The target is the small, regulatory subunit of bacterial acetolactate synthase. Its site combines helices, a strand and nearby loops, and is rich in acidic side chains.

Target sequence: MLQLNKLVDVIHAKDHSTDDAITRELALFKVGCSVEERTEVLQITEVFRGKTVDISEATITIEATGTTEKMDALESLLSKFDLKEMVRTGKVVMARGNEPT

Starting antibody Fv: VH: QVQLVQSGGEVKKPGASVKVSCKASGYTFKLQLISWVRQAPGQGLEWMGWIDPKDGATKYAQKVQGRVSMTIDTHTSTANMELRSLRSDDTAVYYCAKGNRGGPGGGFHISLDVWGQGTTVTVSS VL: DVVMTQSPLSLPVTLGQPASISCRSSQSLVDSDGYTLLSWFQQRPGQSPRRLIYKGSYRDSGVPDRFSGSGSGTDFTLKISRVEAEDVGVYYCMQGFQDPLTFGGGTKVEIK

Here is the predicted structure of the unmutated complex.
């Protein structure tokens, strides 16, 4: 848990770095997990400020938003479970301030 | 439901090659490793290697290193294993199986949660 | 390479009685997250292996609760609390902790 929090802190600090544009990505992850694994999956979701959007007996589906780097990190951490499906939008981009996109 | 469906059985002569295919469905193919495991008649399970569908990276068991090639076709969600220079002791049922191997920030493990039906390869003169 | 040693090689059992299969690894299978990377598989006659237990003790979906896995470090046990006719087959342990993946030699469960 402490190592996971430090990784997320680094990712969040990177999100504030120097791009000329705001970028965001939405992802959905369908995670197969046992009852014993459910708590860790939910903890990862909370640390990444994601949302549980579906729960079944054998799966949890997670929604998350942020940078591509954040979505890559979340994908990697969820891969230690049975990551059944993932759908990602790719980057959505908007110029900062008064600059037109 | 998750399924791995393998190509049909084959009979080969020593020195020939065989290619076994494994078509995946019911999950996002690039997210998990495909491992290959074989079982000689009346024997136990022997790991042959894995391939990562995300980037095509492979690891082969030392016993078959130099004779095996594992490839991925992401368009058809198919893993292929080719074994060259066949010998009679390559007679076995060949299985594909899926599961795990996390990236940076996650654990590194392989658990083989779903298996194909097996492909019998018989090598005889 | 991690050597996986199973015992017994053959296990004749009476229907309705318990069965216990042992697996030992030549090194610890506990990863940095505290997970034990040991799986148990069942291979019924003429069938592909089916995973029963992963991470040492986690039962797969659809696996009857008469199957349980226990142990940690290097010594592991698969138990069947009351053997049924459908439990006939060969059982394998496997470590997924490091390359090369290695399996135990198998334990053949058969009805007396």
């Amino acid at each position: 848990m402490l190592q996971l929090n430090k990784l997320v802190d680094v990712i969040h600090a990177k999100d504030h770095s120097t791009d000329d544009a705001i970028t965001r990505e939405l992802a959905l992850f369908k995670v197969g997990c046992s009852v014993e694994e459910r708590t860790e999956v939910l903890q990862i979701t909370e640390v990444f400020r994601g949302k549980t959007v579906d729960i079944s007996e054998a799966t949890i589906t997670i929604e998350a938003t942020g940078t591509t780097e954040k979505m890559d990190a979340l994908e990697s951490l969820l891969s230690k479970f049975d990551l059944k499906e993932m759908v990602r939008t790719g980057k959505v981009v908007m110029a900062r301030g008064n600059e037109p996109t | 439901q998750v399924q791995l469906v393998q190509s049909g059985g084959e009979v080969k002569k020593p020195g020939a090659s065989v290619k076994v295919s494994c078509k995946a469905s019911g999950y996002t193919f690039k997210l998990q490793l495909i491992s290959w495991v074989r079982q000689a008649p009346g024997q136990g399970l022997e790991w042959m290697g894995w391939i990562d569908p995300k980037d095509g990276a492979t690891k082969y068991a030392q016993k078959v290193q130099g004779r095996v090639s594992m490839t991925i076709d992401t368009h058809t969600s198919t893993a292929n294993m080719e074994l060259r220079s066949l010998r009679s002791d390559d007679t076995a049922v060949y299985y594909c199986a899926k599961g795990n191997r996390g990236g940076p920030g996650g654990g590194f493990h392989i658990s083989l949660d779903v298996w194909g039906q097996g492909t019998t390869v018989t090598v005889s003169s | 390479d991690v050597v996986m040693t199973q015992s017994p090689l053959s296990l004749p059992v009476t229907l309705g009685q318990p069965a216990s299969i042992s697996c030992r690894s030549s090194q610890s299978l506990v990863d940095s997250d505290g997970y034990t990377l040991l799986s148990w598989f069942q291979q019924r006659p003429g069938q592909s292996p089916r995973r029963l237990i992963y991470k040492g003790s986690y039962r797969d979906s659809g696996v009857p609760d008469r199957f349980s896995g226990s142990g940690s470090g290097t010594d592991f046990t698969l138990k069947i609390s009351r053997v049924e006719a459908e439990d006939v087959g060969v059982y394998y342990c496997m470590q997924g902790f490091q390359d090369p993946l290695t399996f135990g030699g198998g334990t053949k469960v058969e009805i007396k």

All structures and binding outcomes here are computational predictions, and none is measured. The prefixes H: and L: mark the binder's heavy and light chains, and unprefixed residues belong to the target. Numbering is sequential along each chain.

Initially, the heavy chain lies along Asp82 to Met86, while the light chain meets Ser34, Glu36, Glu37, Glu40 and Lys80. Each candidate is built on, and compared with, the best design so far, called the baseline.

## Candidate 1

H:Lys98Arg would probably compromise binding severely. The CDR-H3 lysine forms a salt bridge with Asp82, and the arginine variant cannot be placed reliably. Since the charge is preserved, side-chain shape seems to matter. The lysine stays.

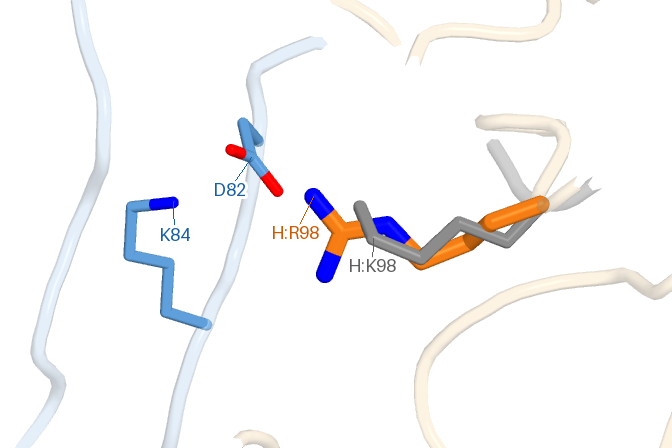
H:Lys98Arg is overlaid on the earlier pose, with the old side chain gray, the new one orange, and target Asp82 and Lys84 blue. Here and below, any dashes link polar atoms that lie close in one sampled model; the text counts only contacts that most of the models share.

## Candidate 2

With H:Tyr27Asp and H:Pro104Lys, the predicted grip is far worse. In the baseline, the tyrosine rests against Lys84 and the proline grazes Ser76. No dependable complex emerges, and both mutations are dropped with their separate effects unresolved.

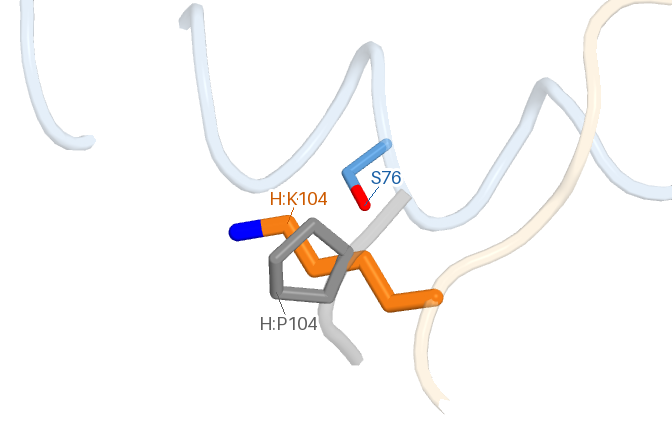
H:Pro104Lys is shown beside Ser76.

## Candidate 3

The binder with H:Lys30Arg and L:Tyr58Thr is a weaker predicted hit and is set aside. Arginine trades a marginal contact with Met86 for a salt bridge to Glu75. Threonine gives up the tyrosine's packing against Glu36 and Glu37, and L:Tyr54 loses a hydrogen bond to Ser34. These losses may outweigh the new bridge.

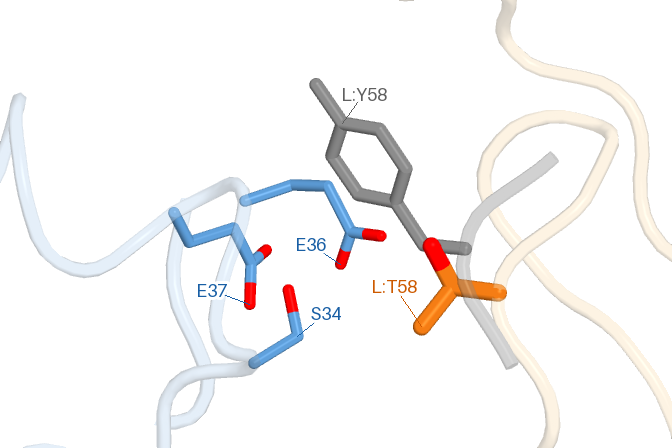
L:Tyr58Thr is shown with Ser34, Glu36 and Glu37.

## Candidate 4

Modeled here is H:Leu31Tyr, which appears to impair binding greatly. The CDR-H1 leucine nestles against Leu83, Glu85 and Met86, whereas the variant has no convincing placement. The ring may be too bulky, and leucine is retained.

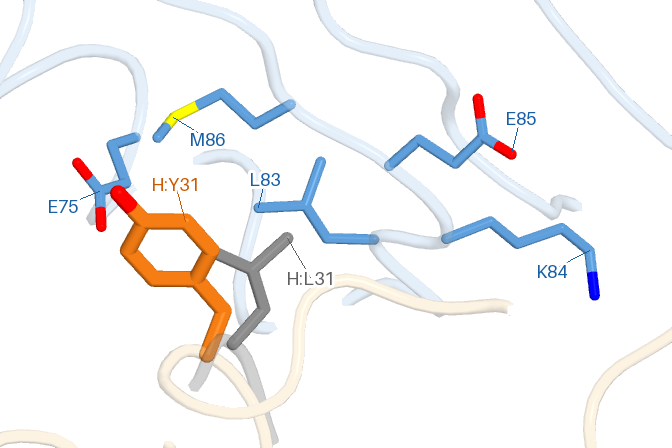
H:Leu31Tyr appears with Glu75 and Leu83 to Met86.

## Candidate 5

In silico, H:Gly103Ser should leave affinity about the same. Glycine brushes Ser76 and serine brushes Lys80, suggesting that neither contributes much. The baseline stands.

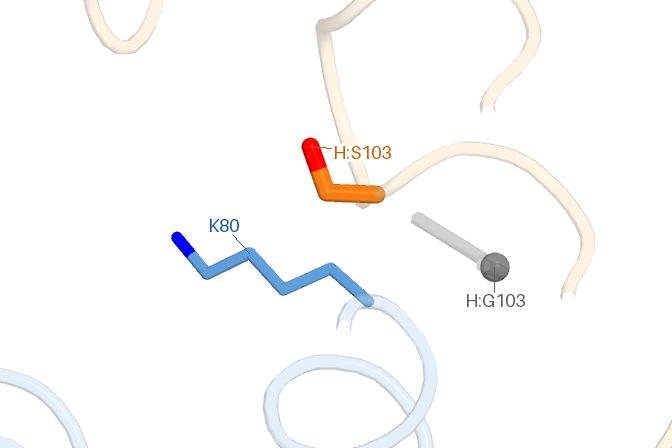
H:Gly103Ser is shown near Lys80, with the old binder overlaid on the new pose.

## Candidate 6

The pair H:Asp55Asn and L:Ser61Met is predicted to outperform the baseline. Neither original residue touches the target consistently, nor does the asparagine, but the CDR-L2 methionine packs against Glu57 and Ala58. A close approach of like charges between L:Asp33 and Glu40 also disappears. Added packing may help, as may reduced negative charge near an acidic site. Both mutations carry forward.

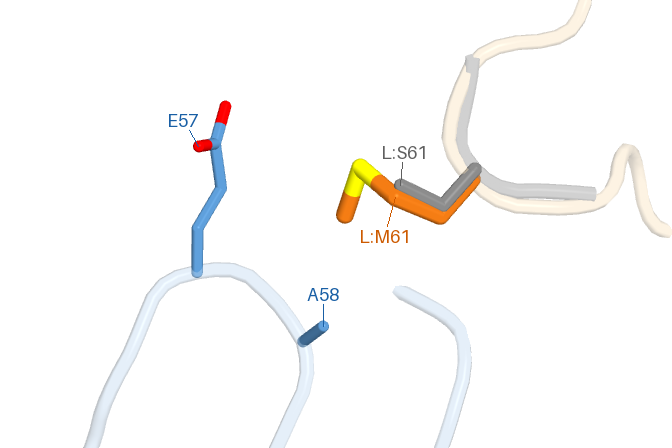
L:Ser61Met is shown with Glu57 and Ala58.

## Candidate 7

If L:Tyr54Trp were made, binding would probably suffer greatly. This framework tyrosine hydrogen-bonds to Ser34 and Glu37 and lies against the latter. Tryptophan is larger and lacks the hydroxyl, which may explain why no reliable pose is found. Tyrosine remains.

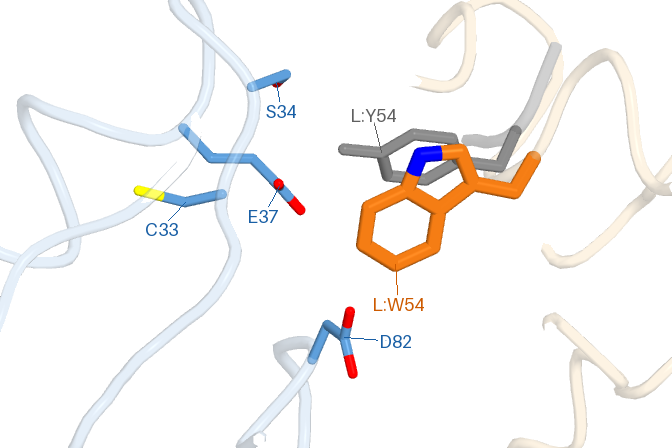
L:Tyr54Trp appears with Cys33, Ser34, Glu37 and Asp82.

## Candidate 8

With H:Gly105Leu and L:Lys55Leu, the binder is expected to grip less well. Heavy-chain position 105 makes no lasting contact before or after. The light-chain leucine loses the salt bridge to Glu37 and only skims Val47 in an altered pose, so the missing charge is a plausible cause. Neither mutation is kept.

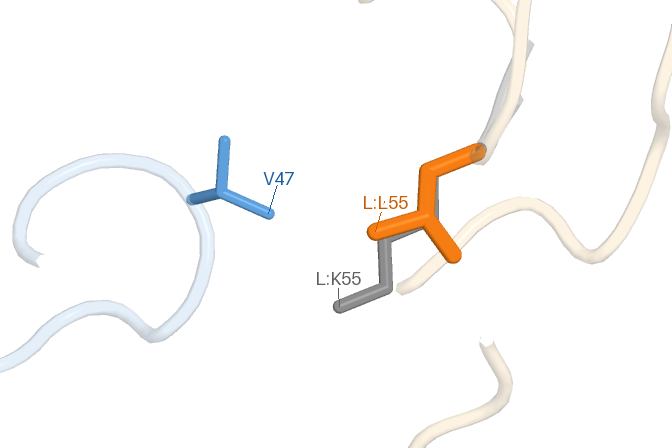
L:Lys55Leu is shown near Val47, with the old binder overlaid on the new pose.

## Candidate 9

The binder with H:Pro104Tyr is computed to be a hit comparable to the baseline. Proline rests on Ser76, while tyrosine hydrogen-bonds to the backbone of Gln3 and Leu4 and packs against both, plus Leu7 and Leu77. The contacts do not explain why this brings no gain. Proline stays.

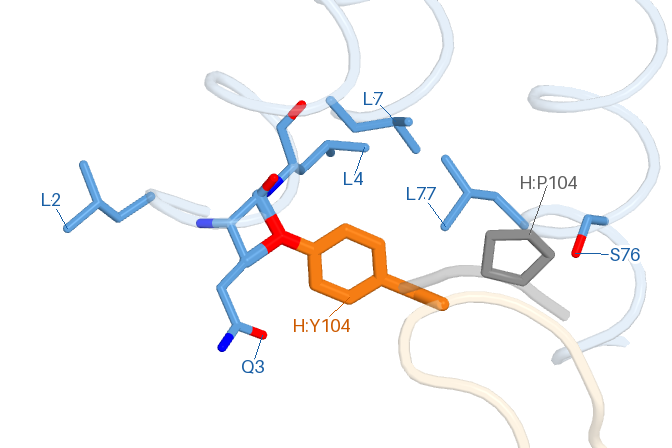
H:Pro104Tyr appears with Gln3, Leu4, Leu7, Ser76 and Leu77.

## Candidate 10

The mutation modeled is L:Lys55Asn, and it appears to impair binding sharply. Again the Glu37 salt bridge gives way to a faint Val47 contact in a different pose. Neither leucine nor polar asparagine preserves the arrangement, suggesting that the positive charge orients the binder. Lysine is retained.

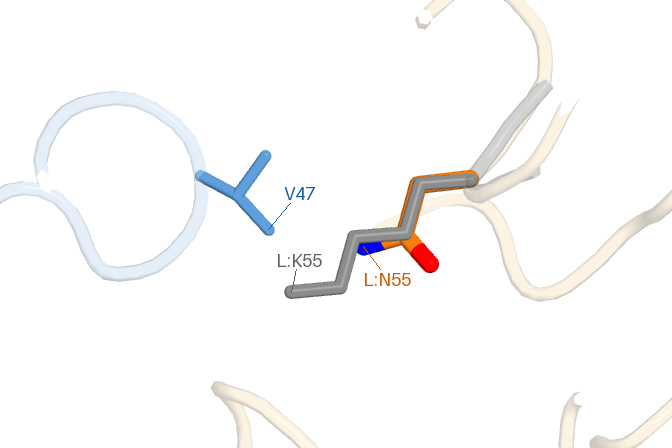
L:Lys55Asn is shown near Val47, with the old binder overlaid on the new pose.

## Candidate 11

In silico, H:Tyr27Glu with L:Arg59Ser should lower affinity greatly. The pair removes the ring lying against Lys84 and an arginine that only grazes Ser34, leaving the pose uncertain. Any attraction between glutamate and Lys84 seems insufficient to compensate. Both mutations are discarded.

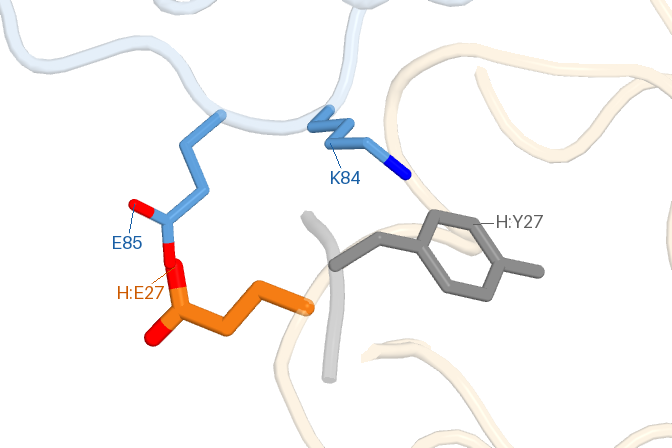
H:Tyr27Glu is overlaid on the earlier pose beside Lys84 and Glu85.

## Candidate 12

H:Tyr27Asn is predicted to underperform the baseline by a wide margin and is dropped. No trustworthy pose remains. This single mutation suggests that the ring's packing against Lys84 matters, which also fits both candidates with an acidic residue here.

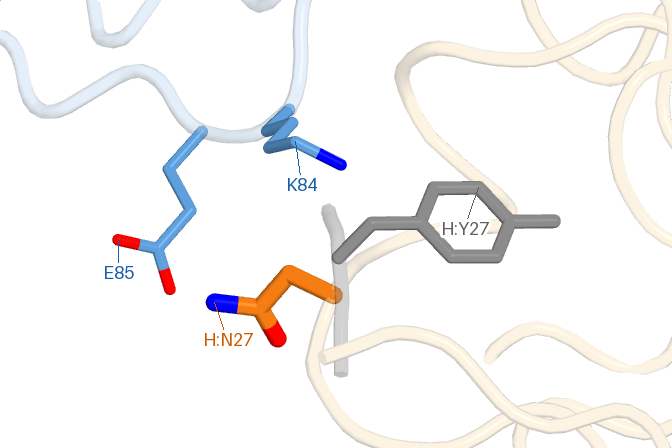
H:Tyr27Asn is overlaid on the earlier pose beside Lys84 and Glu85.

## Candidate 13

H:Asn100Pro would probably improve binding. In the baseline, asparagine hydrogen-bonds to the backbone of Lys80 and Phe81. Proline packs against those residues instead, and H:Gly102 gains a backbone hydrogen bond with Ser79. The rigid ring may hold CDR-H3 in a suitable shape. This becomes the baseline.

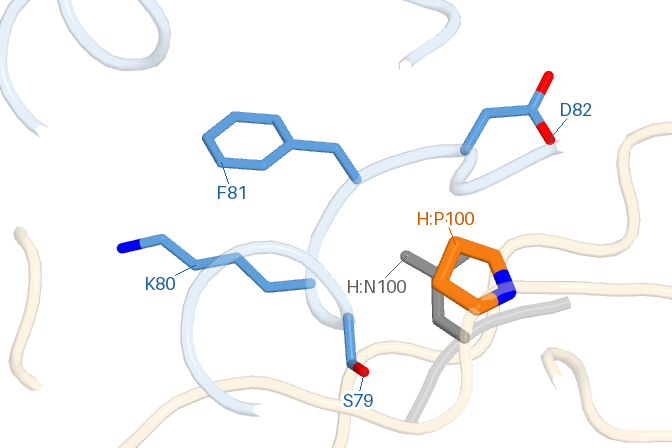
H:Asn100Pro appears with Ser79, Lys80, Phe81 and Asp82.

## Candidate 14

With H:Arg101Tyr and H:Asp113Glu, the modeled grip is far worse. The arginine has only a glancing contact with Ser79, and the aspartate sits near the like-charged Asp82. A longer acid might increase repulsion, but without a credible pose the cause is unclear. The baseline holds.

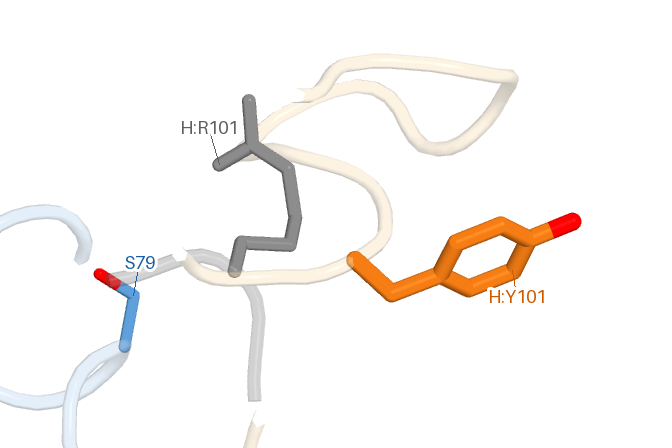
H:Arg101Tyr is shown beside Ser79.

## Candidate 15

The binder with H:Gln32Arg and H:Pro100Leu is a much weaker predicted hit. Arginine replaces hydrogen bonds to Asp82 and the Leu83 backbone with one to the Ser79 backbone and packing against Leu83. Leucine keeps contact with Phe81 but not Lys80. Contacts of H:Tyr27 with Lys84, H:Gly102 with Ser79 and H:His109 with Lys80 also vanish, suggesting wider disruption. The pair is rejected.

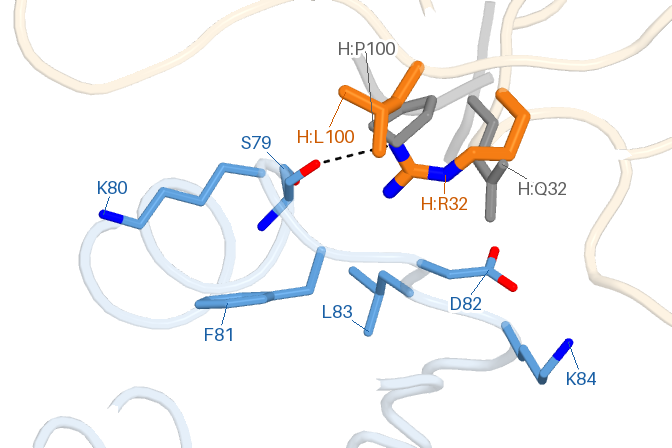
H:Gln32Arg and H:Pro100Leu appear with Ser79 to Lys84.

## Candidate 16

Modeled in this case is H:Leu31Met, which appears to weaken binding greatly. Methionine still meets Leu83 and Met86 but exchanges Glu85 for Glu75, and the bond between H:Gly102 and Ser79 is lost. Together with the tyrosine result, this suggests that leucine's compact, branched shape matters beyond hydrophobicity. Leucine stays.

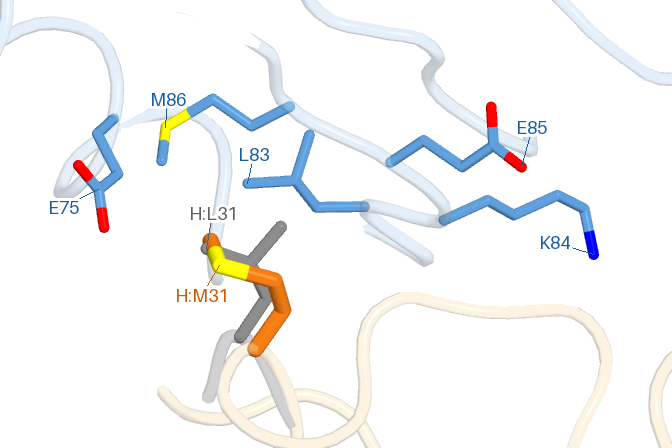
H:Leu31Met appears with Glu75 and Leu83 to Met86.

## Candidate 17

In silico, L:Tyr35Lys should raise affinity. The CDR-L1 tyrosine hydrogen-bonds to and rests against Glu40, whereas lysine forms a salt bridge with it. An opposite charge seems to suit this acidic helix better, and the mutation is kept.

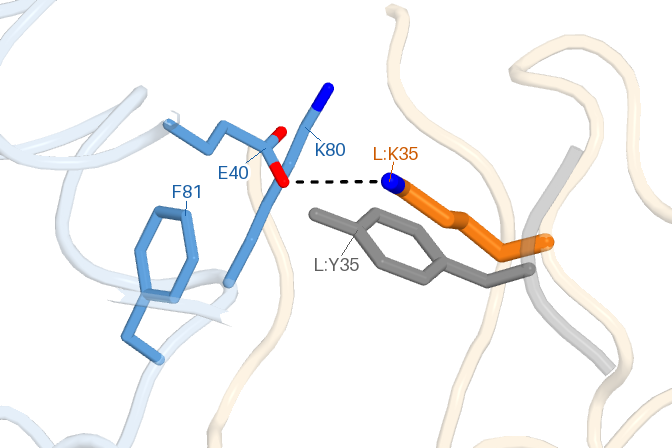
L:Tyr35Lys is shown with Glu40, Lys80 and Phe81.

## Final design and target preferences

Candidate 17 is the best design, carrying H:Asp55Asn, H:Asn100Pro, L:Tyr35Lys and L:Ser61Met. It is predicted to bind far better than the start, with moderate confidence in the interface.

Final sequence: VH: QVQLVQSGGEVKKPGASVKVSCKASGYTFKLQLISWVRQAPGQGLEWMGWIDPKNGATKYAQKVQGRVSMTIDTHTSTANMELRSLRSDDTAVYYCAKGPRGGPGGGFHISLDVWGQGTTVTVSS VL: DVVMTQSPLSLPVTLGQPASISCRSSQSLVDSDGKTLLSWFQQRPGQSPRRLIYKGSYRDMGVPDRFSGSGSGTDFTLKISRVEAEDVGVYYCMQGFQDPLTFGGGTKVEIK

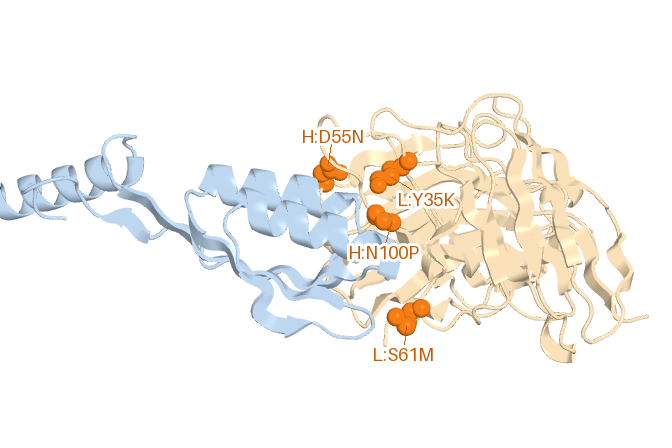
The final complex shows the target in pale blue, the binder in pale orange and the mutated side chains as orange spheres.

The predictions favor lysines facing the acidic residues: L:Lys35 at Glu40, L:Lys55 at Glu37 and H:Lys98 at Asp82. Along the strand, they favor aromatic H:Tyr27 and branched H:Leu31, with rigid H:Pro100 beside Phe81. The hydroxyl-bearing ring of L:Tyr54 suits Ser34 and Glu37.

Support for hydrogen bonding by H:Gln32 and packing by L:Tyr58 and L:Met61 comes only from paired mutations. The backbone bond from H:Thr28 to Lys84 and the salt bridges from H:Lys54 to Glu75 and L:Asp33 to Lys80 persist but are untested.

The predictions argue against neutralizing L:Lys55, replacing H:Tyr27 with a small polar residue, or assuming that conservative swaps are safe at H:Leu31, H:Lys98 and L:Tyr54. Extra contacts alone, as at heavy-chain position 104, need not improve predicted binding.